Scientist: Our target is a biotin/lipoyl attachment domain-containing protein from the Bacteroidota/Chlorobiota group, possibly just one domain of it. The site spans strands near its N-terminus, a helix and several loops.

Target sequence: MIELKPNQLVIDDTVYETKLTRKFRFRKKYEAPNPKHLNAFIPGVISDIYVKPGQHVKEGDKILILEAMKMKNTVTSEITGKVKEIKVTSGKMVTKNQLLIEFE

Starting 74-residue minibinder: QIKNIDPSEQEKYEDLSMDELEDIAIRMINKLEDEEIAQKLSRAFINVVRIQSPQQMILLILILSQEYGISDHQ

Here is the predicted structure of the unmutated complex.
Amino acid sequence: MIELKPNQLVIDDTVYETKLTRKFRFRKKYEAPNPKHLNAFIPGVISDIYVKPGQHVKEGDKILILEAMKMKNTVTSEITGKVKEIKVTSGKMVTKNQLLIEFE
Amino acid sequence: QIKNIDPSEQEKYEDLSMDELEDIAIRMINKLEDEEIAQKLSRAFINVVRIQSPQQMILLILILSQEYGISDHQ
């Protein structure tokens, strides 16, 4: 995995770069709001759900597929725990930050 | 290989939140007609979202505009 400078992106075999402006010298690291909630990070369509209420999962386990951006995004659990409720069904369109799965 | 992206349009995006930048990038990526290119740019988008870098998201928007000719308007 290549660690990139903030002014660089790699797409396929090409490294793109630009000059940084002074406004971007300070940034905050992302912090997850609630570890018991799995929310959609982009809008899309739920295509598959691999878990059921009451099921125990470990960090990294496949939870569902979110189809967005012309690709199937495998969403994995960020926690080890038990599924409390599944708020979505296959075929449903979801919006950004919509709650998908609640854990106990 | 290395390509330099013209920074002059960066000012249009500097005051936008990460959420606003993400929405712009999503709309632009959805306009890509070549499915293979769209998948490559979508992977780059997801990686930038994970690290929450506004600078890299702006760079992605500029790449979509300058290299792929995609407008950030409707």
């Amino acid at each position: 995995m290549i660690e990139l400078k903030p002014n660089q992106l790699v797409i396929d075999d090409t490294v793109y770069e630009t000059k940084l402006t002074r406004k971007f010298r300070f940034r905050k690291k992302y912090e997850a709001p609630n570890p018991k909630h799995l929310n959609a990070f982009i809008p899309g369509v739920i295509s598959d759900i691999y878990v059921k209420p009451g099921q125990h999962v470990k960090e990294g386990d496949k939870i569902l597929i979110l189809e967005a951006m012309k690709m199937k995004n495998t969403v994995t659990s960020e926690i080890t725990g038990k599924v409390k409720e599944i708020k979505v069904t296959s075929g449903k369109m979801v919006t950004k930050n919509q709650l998908l799965i609640e854990f106990e | 290989q290395i390509k330099n992206i013209d920074p002059s349009e960066q000012e249009k995006y500097e005051d936008l939140s990460m959420d606003e930048l993400e929405d712009i990038a999503i709309r632009m990526i959805n306009k890509l007609e070549d499915e293979e290119i769209a998948q490559k740019l979508s992977r780059a988008f997801i990686n930038v979202v994970r690290i929450q870098s506004p600078q890299q998201m702006i760079l992605l928007i500029l790449i979509l505009s300058q290299e792929y000719g995609i407008s950030d308007h409707q």

Colleague: Every structure and effect here is computed by a predictive model, and none is confirmed by experiment. Each variant is compared with its parent, the best design so far.

Scientist: What do the binder mutations Q10M and A44Q do?

Colleague: They are predicted to be harmless, and the parent stays. Originally, Q10 in helix 1 hydrogen-bonds to the target's K19 backbone, and A44 in helix 3 rests against target I11. The variant's placement is too uncertain to show what replaces those contacts.

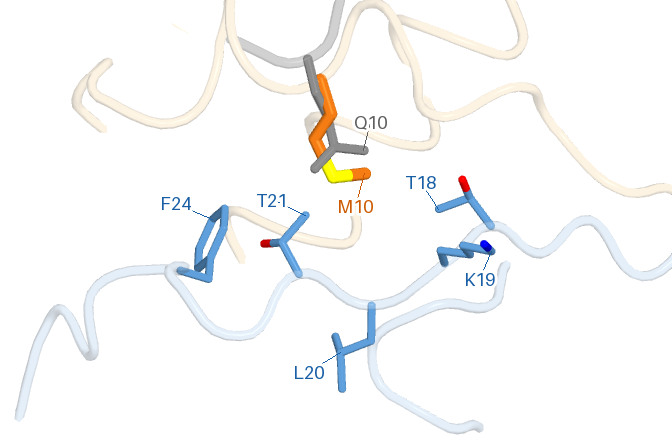
Q10M near target T18, K19, L20, T21 and F24, with the old side chain gray, the new one orange and target residues blue. Only one of the repeated predictions is pictured each time, with dashes for its possible hydrogen bonds; some don't hold up in repeat predictions, and the text doesn't count them.

Scientist: And K3L, D19E, Q39Y and L59H?

Colleague: That set is predicted to be harmful, with no reliable pose. The parent's L59, in helix 4, nestles against target Q8, L9 and T18. Polar histidine may fit poorly there, but any of the four could be responsible.

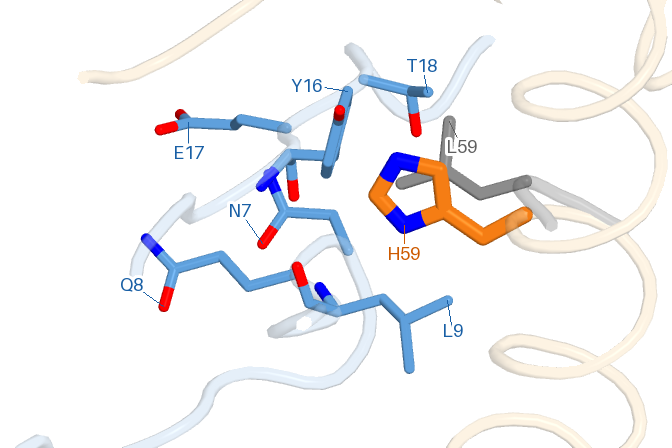
L59H among target Q8, L9, Y16 and T18.

Scientist: What about L41F, S42A, S53A and E67I?

Colleague: Harmless in the prediction, though not kept. F41 meets target I11 as leucine does. A42 loses a hydrogen bond to the target's M69 backbone, I67 largely leaves target Y16, and A53 reaches target R27. Gains and losses may cancel.

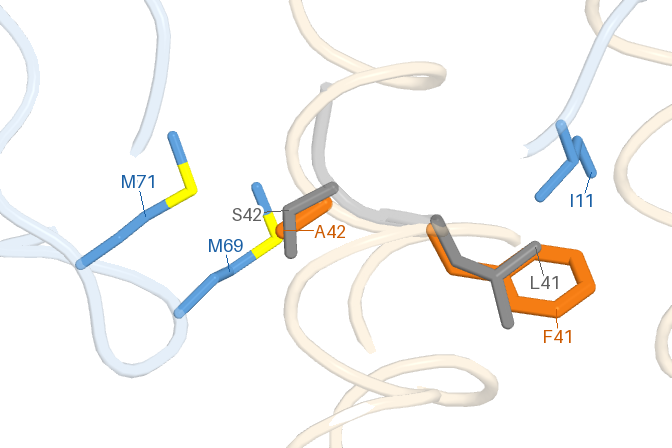
S42A and L41F with target I11, M69 and M71.

Scientist: How do P7N, Q10M, E22T and Q55I fare?

Colleague: They are predicted to be helpful, and all four enter the parent. The binder's loop residue N7 now hydrogen-bonds to the target's K19 backbone, as Q10 does in the starting design, while M10 lies against target T18 and T21. I55 keeps contact with target L20 and F24 but loses a hydrogen bond. T22 gives up a salt bridge to target K96, and binder D23 gains one. No single mutation can take the credit.

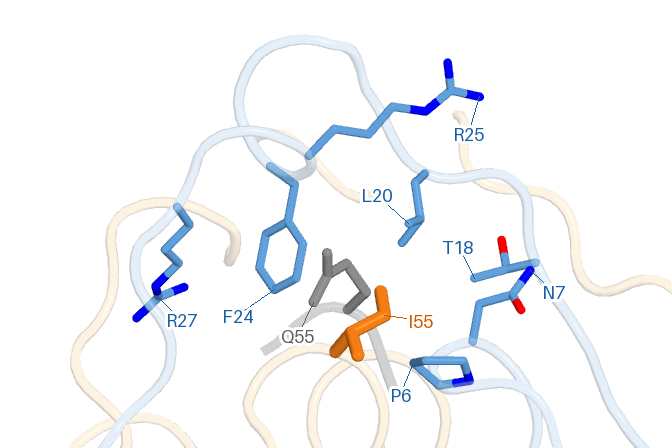
Q55I beside target N7, L20 and F24.

Scientist: What does A44Q do alone?

Colleague: It is predicted to be harmless. Glutamine reaches target V10, which alanine only grazes, and hydrogen-bonds to its backbone. The extra bond brings no evident gain, so alanine stays.

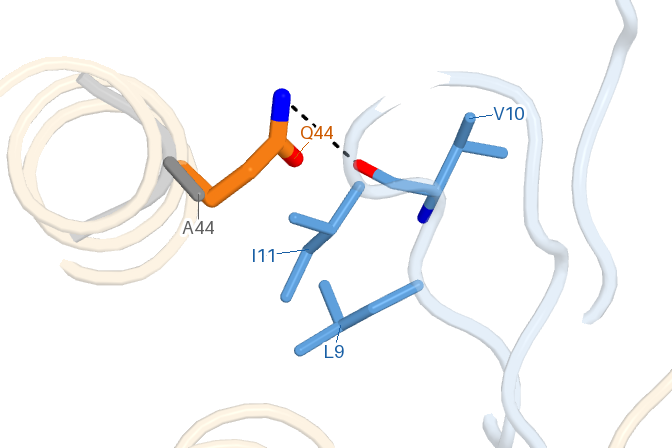
A44Q near target L9, V10 and I11.

Scientist: And D19T with Q52F?

Colleague: The pair is predicted to be harmful. D19, in helix 2, forms a salt bridge with target K96 and a hydrogen bond with N97, whereas threonine manages only a backbone hydrogen bond with K96. Either residue at 52 touches target Y30, so the lost charge seems the likelier cause.

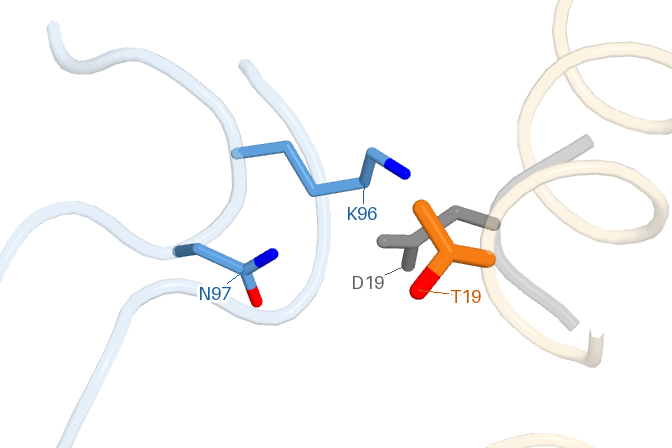
D19T with target K96 and N97.

Scientist: What about N4K and I55Q?

Colleague: The prediction is harmless, leaving the parent unchanged. Position 4 hardly meets the target either way, and Q55 still covers target L20 and F24. Isoleucine therefore looks dispensable.

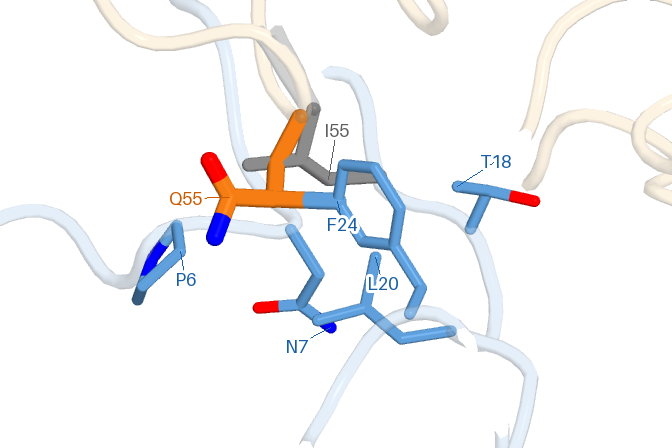
I55Q near target P6, L20 and F24.

Scientist: And P54A?

Colleague: Also predicted to be harmless, and not adopted. At the start of helix 4, alanine contacts target F24 and R27 just as proline does.

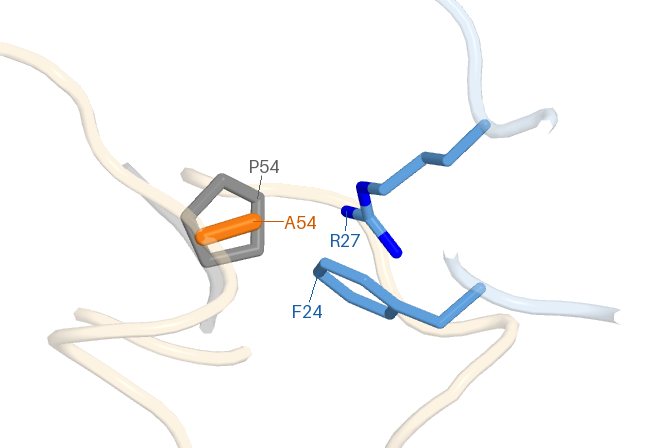
P54A beside target F24 and R27.

Scientist: What happens with N7D?

Colleague: This mutation is predicted to be harmful. The hydrogen bond to the target's K19 backbone disappears, and nearby binder residues lose interactions with target T18 and T21. Asparagine's side chain can donate a hydrogen bond and aspartate's cannot, which may unsettle this stretch.

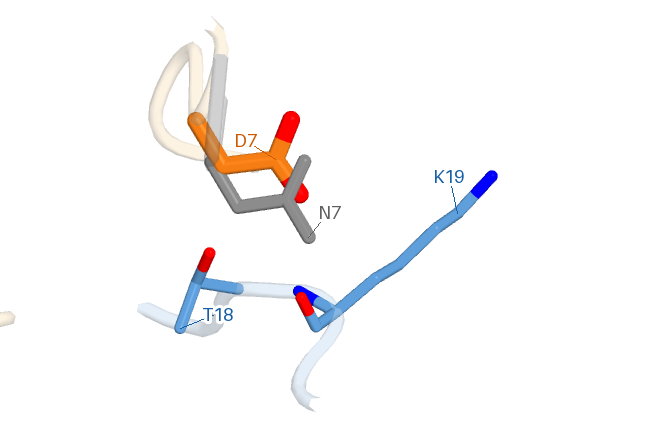
N7D with target T18 and K19.

Scientist: How about D19R and F45L?

Colleague: They are predicted to be very harmful, and the variant has no dependable pose. Arginine would put positive charge beside target K96, while leucine shrinks the side chain covering target I42 and M69. Either or both could matter.

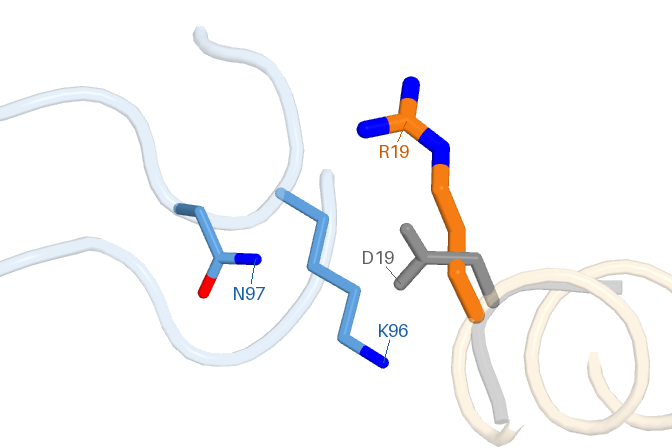
D19R near target K96 and N97.

Scientist: And P54E with Q56L?

Colleague: Together they are predicted to be harmless, so the parent stands. E54 loses most of proline's packing. L56 trades a hydrogen bond to the target's Q8 backbone for packing against target N7 and Q8. New hydrophobic contacts elsewhere may compensate.

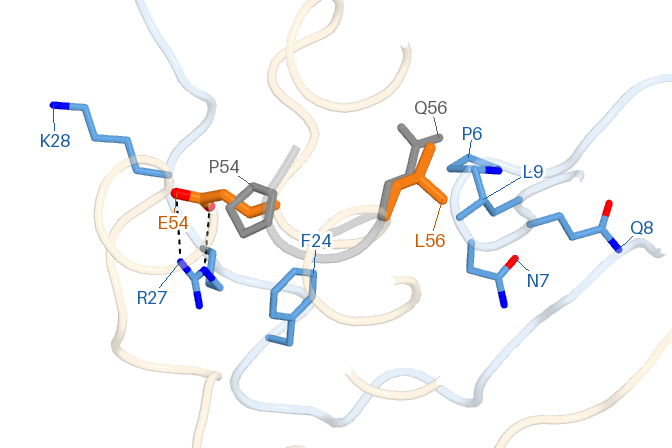
Q56L and P54E with target N7, Q8, F24 and R27.

Scientist: What do N7D and L60E do together?

Colleague: Their predicted effect is harmful. D7 bonds to target T18 instead of K19, and binder I5 again loses its backbone hydrogen bond to T18. E60 still touches target L9, but a charge probably suits that hydrophobic neighbor poorly.

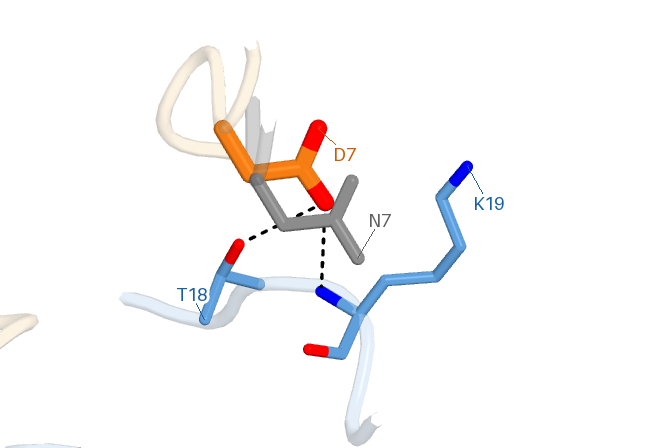
N7D beside target T18 and K19.

Scientist: And N7D, I55Q, Q56L and L60I?

Colleague: This combination is predicted to be harmful too. All three helix 4 positions remain in contact, and D7 bonds to both target T18 and the K19 backbone. Losing the K19 bond thus cannot explain every aspartate variant. All of them lose the bond between binder I5 and target T18, a more consistent suspect.

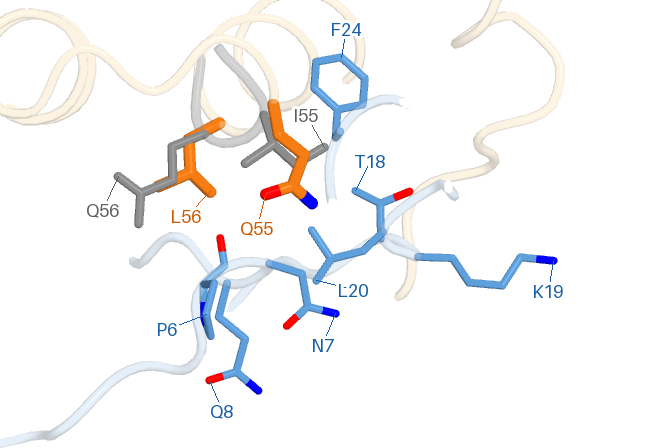
I55Q and Q56L among target N7, Q8, L20 and F24.

Scientist: What about I29R with V48F?

Colleague: Harmful, by prediction, with the pose unresolved. In the parent, I29 leans on target M69 and V48 skims target L9. Charge beside methionine or crowding by phenylalanine could be to blame.

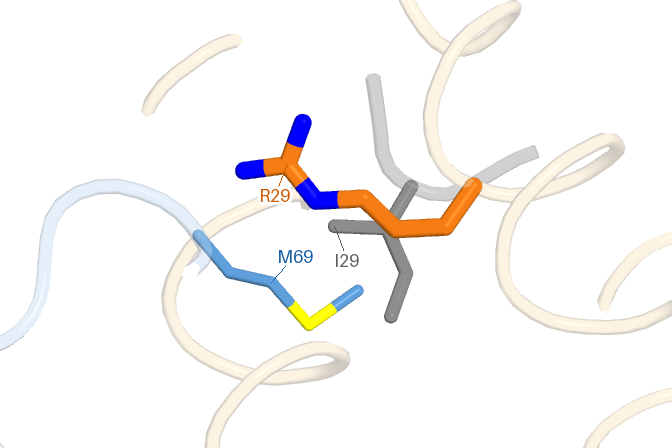
I29R next to target M69.

Scientist: And Q1K with V49N?

Colleague: That variant is predicted to be harmful. K1 preserves backbone pairing with target V15, but N49 nearly loses valine's contact with target F41. The aromatic ring probably prefers a nonpolar partner.

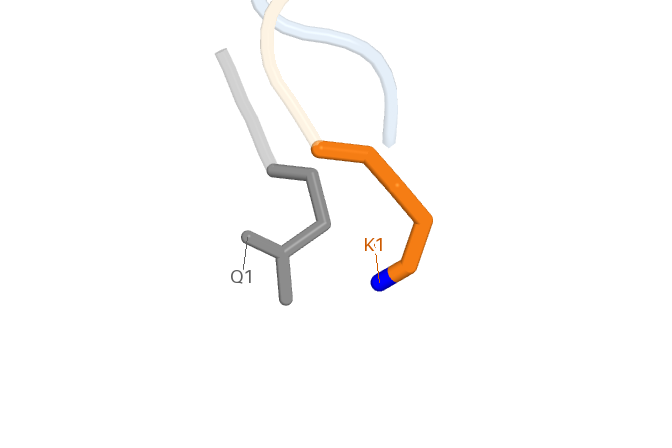
Q1K, with no target residue close enough to draw.

Scientist: How do I55Q and I58A fare?

Colleague: They are predicted to be helpful, and both carry forward. Q55 hydrogen-bonds to the target backbone at F24 and R27. A58 still touches target F24, and binder M10 gains target L20 and F24. Since I55Q makes no difference alongside N4K, the smaller residue at 58 may let this region settle closer, though it is never tested alone.

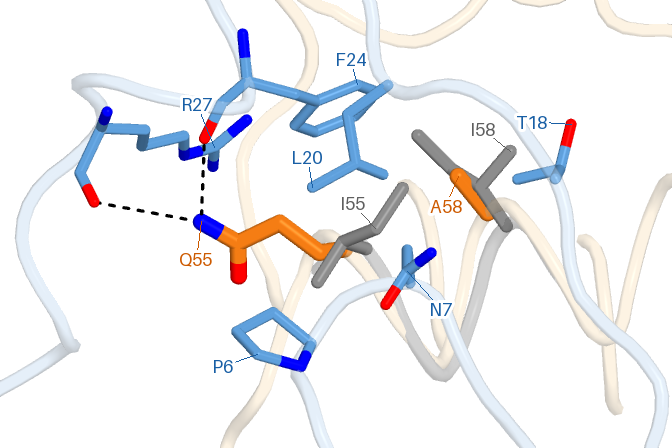
I55Q and I58A with target P6, L20, F24 and R27.

Scientist: What does D23Y do?

Colleague: It is predicted to be helpful and joins the parent. This helix 2 position exchanges a salt bridge with target K96 for packing against target P43 and K96. Binder I26 also gains target P43 and M69. A broad ring plausibly suits proline and lysine's hydrocarbon stem, while binder D19 remains to supply the charge.

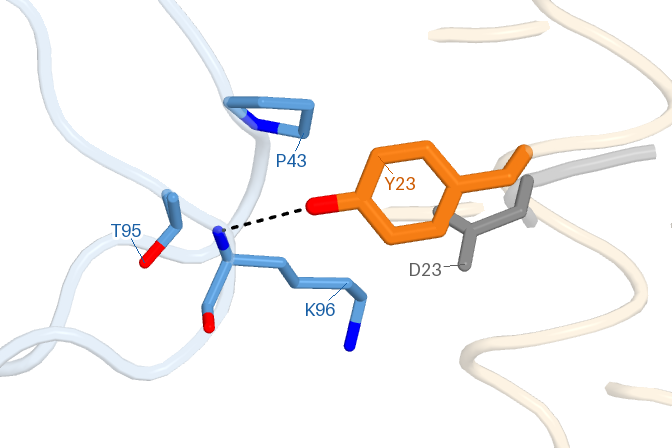
D23Y near target P43, T95 and K96.

Scientist: And S17D with P54A?

Colleague: The pair is predicted to be helpful and is kept. Loop position 17 only brushes target R27 before and after, and position 54 keeps its contact with R27, so the contacts don't explain the gain. Longer-range attraction between aspartate and arginine is one possibility.

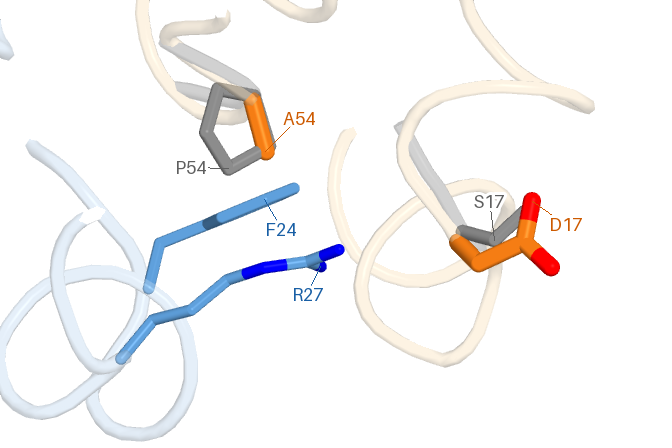
P54A and S17D with target F24 and R27.

Scientist: Which design is best overall?

Colleague: That last variant, whose predicted interface is confident and far better than the starting one. It carries P7N, Q10M, S17D, E22T, D23Y, P54A and I58A.

Final sequence: QIKNIDNSEMEKYEDLDMDELTYIAIRMINKLEDEEIAQKLSRAFINVVRIQSAQQMALLILILSQEYGISDHQ

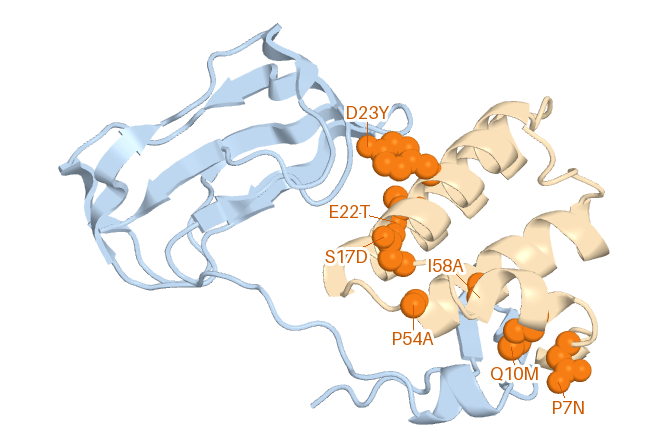
The final complex, with the target pale blue, the binder pale orange and side chains that differ from the start as orange spheres.

Scientist: So what does this target want from a binder?

Colleague: The predictions favor an opening strand whose backbone pairs with target V15 and E17, followed by asparagine at 7. Around target L20 and F24, they favor M10, Q55 and a small A58 in combination. Near target K96, they favor an acid at 19 and an aromatic ring at 23 that also covers target P43.

Hydrophobic side chains carry much of the remaining modelled interface. Binder I26, I29, F45, I46 and V49 cover the target's F41, I42 and M69 patch, while binder L59, L60 and I63 gather around target L9.

The clearest thing to avoid is aspartate at 7. Less certainly, because these mutations come in groups, the predictions disfavor removing or reversing the charge at 19, shrinking F45, and placing polar or charged side chains at 29, 49, 59 or 60.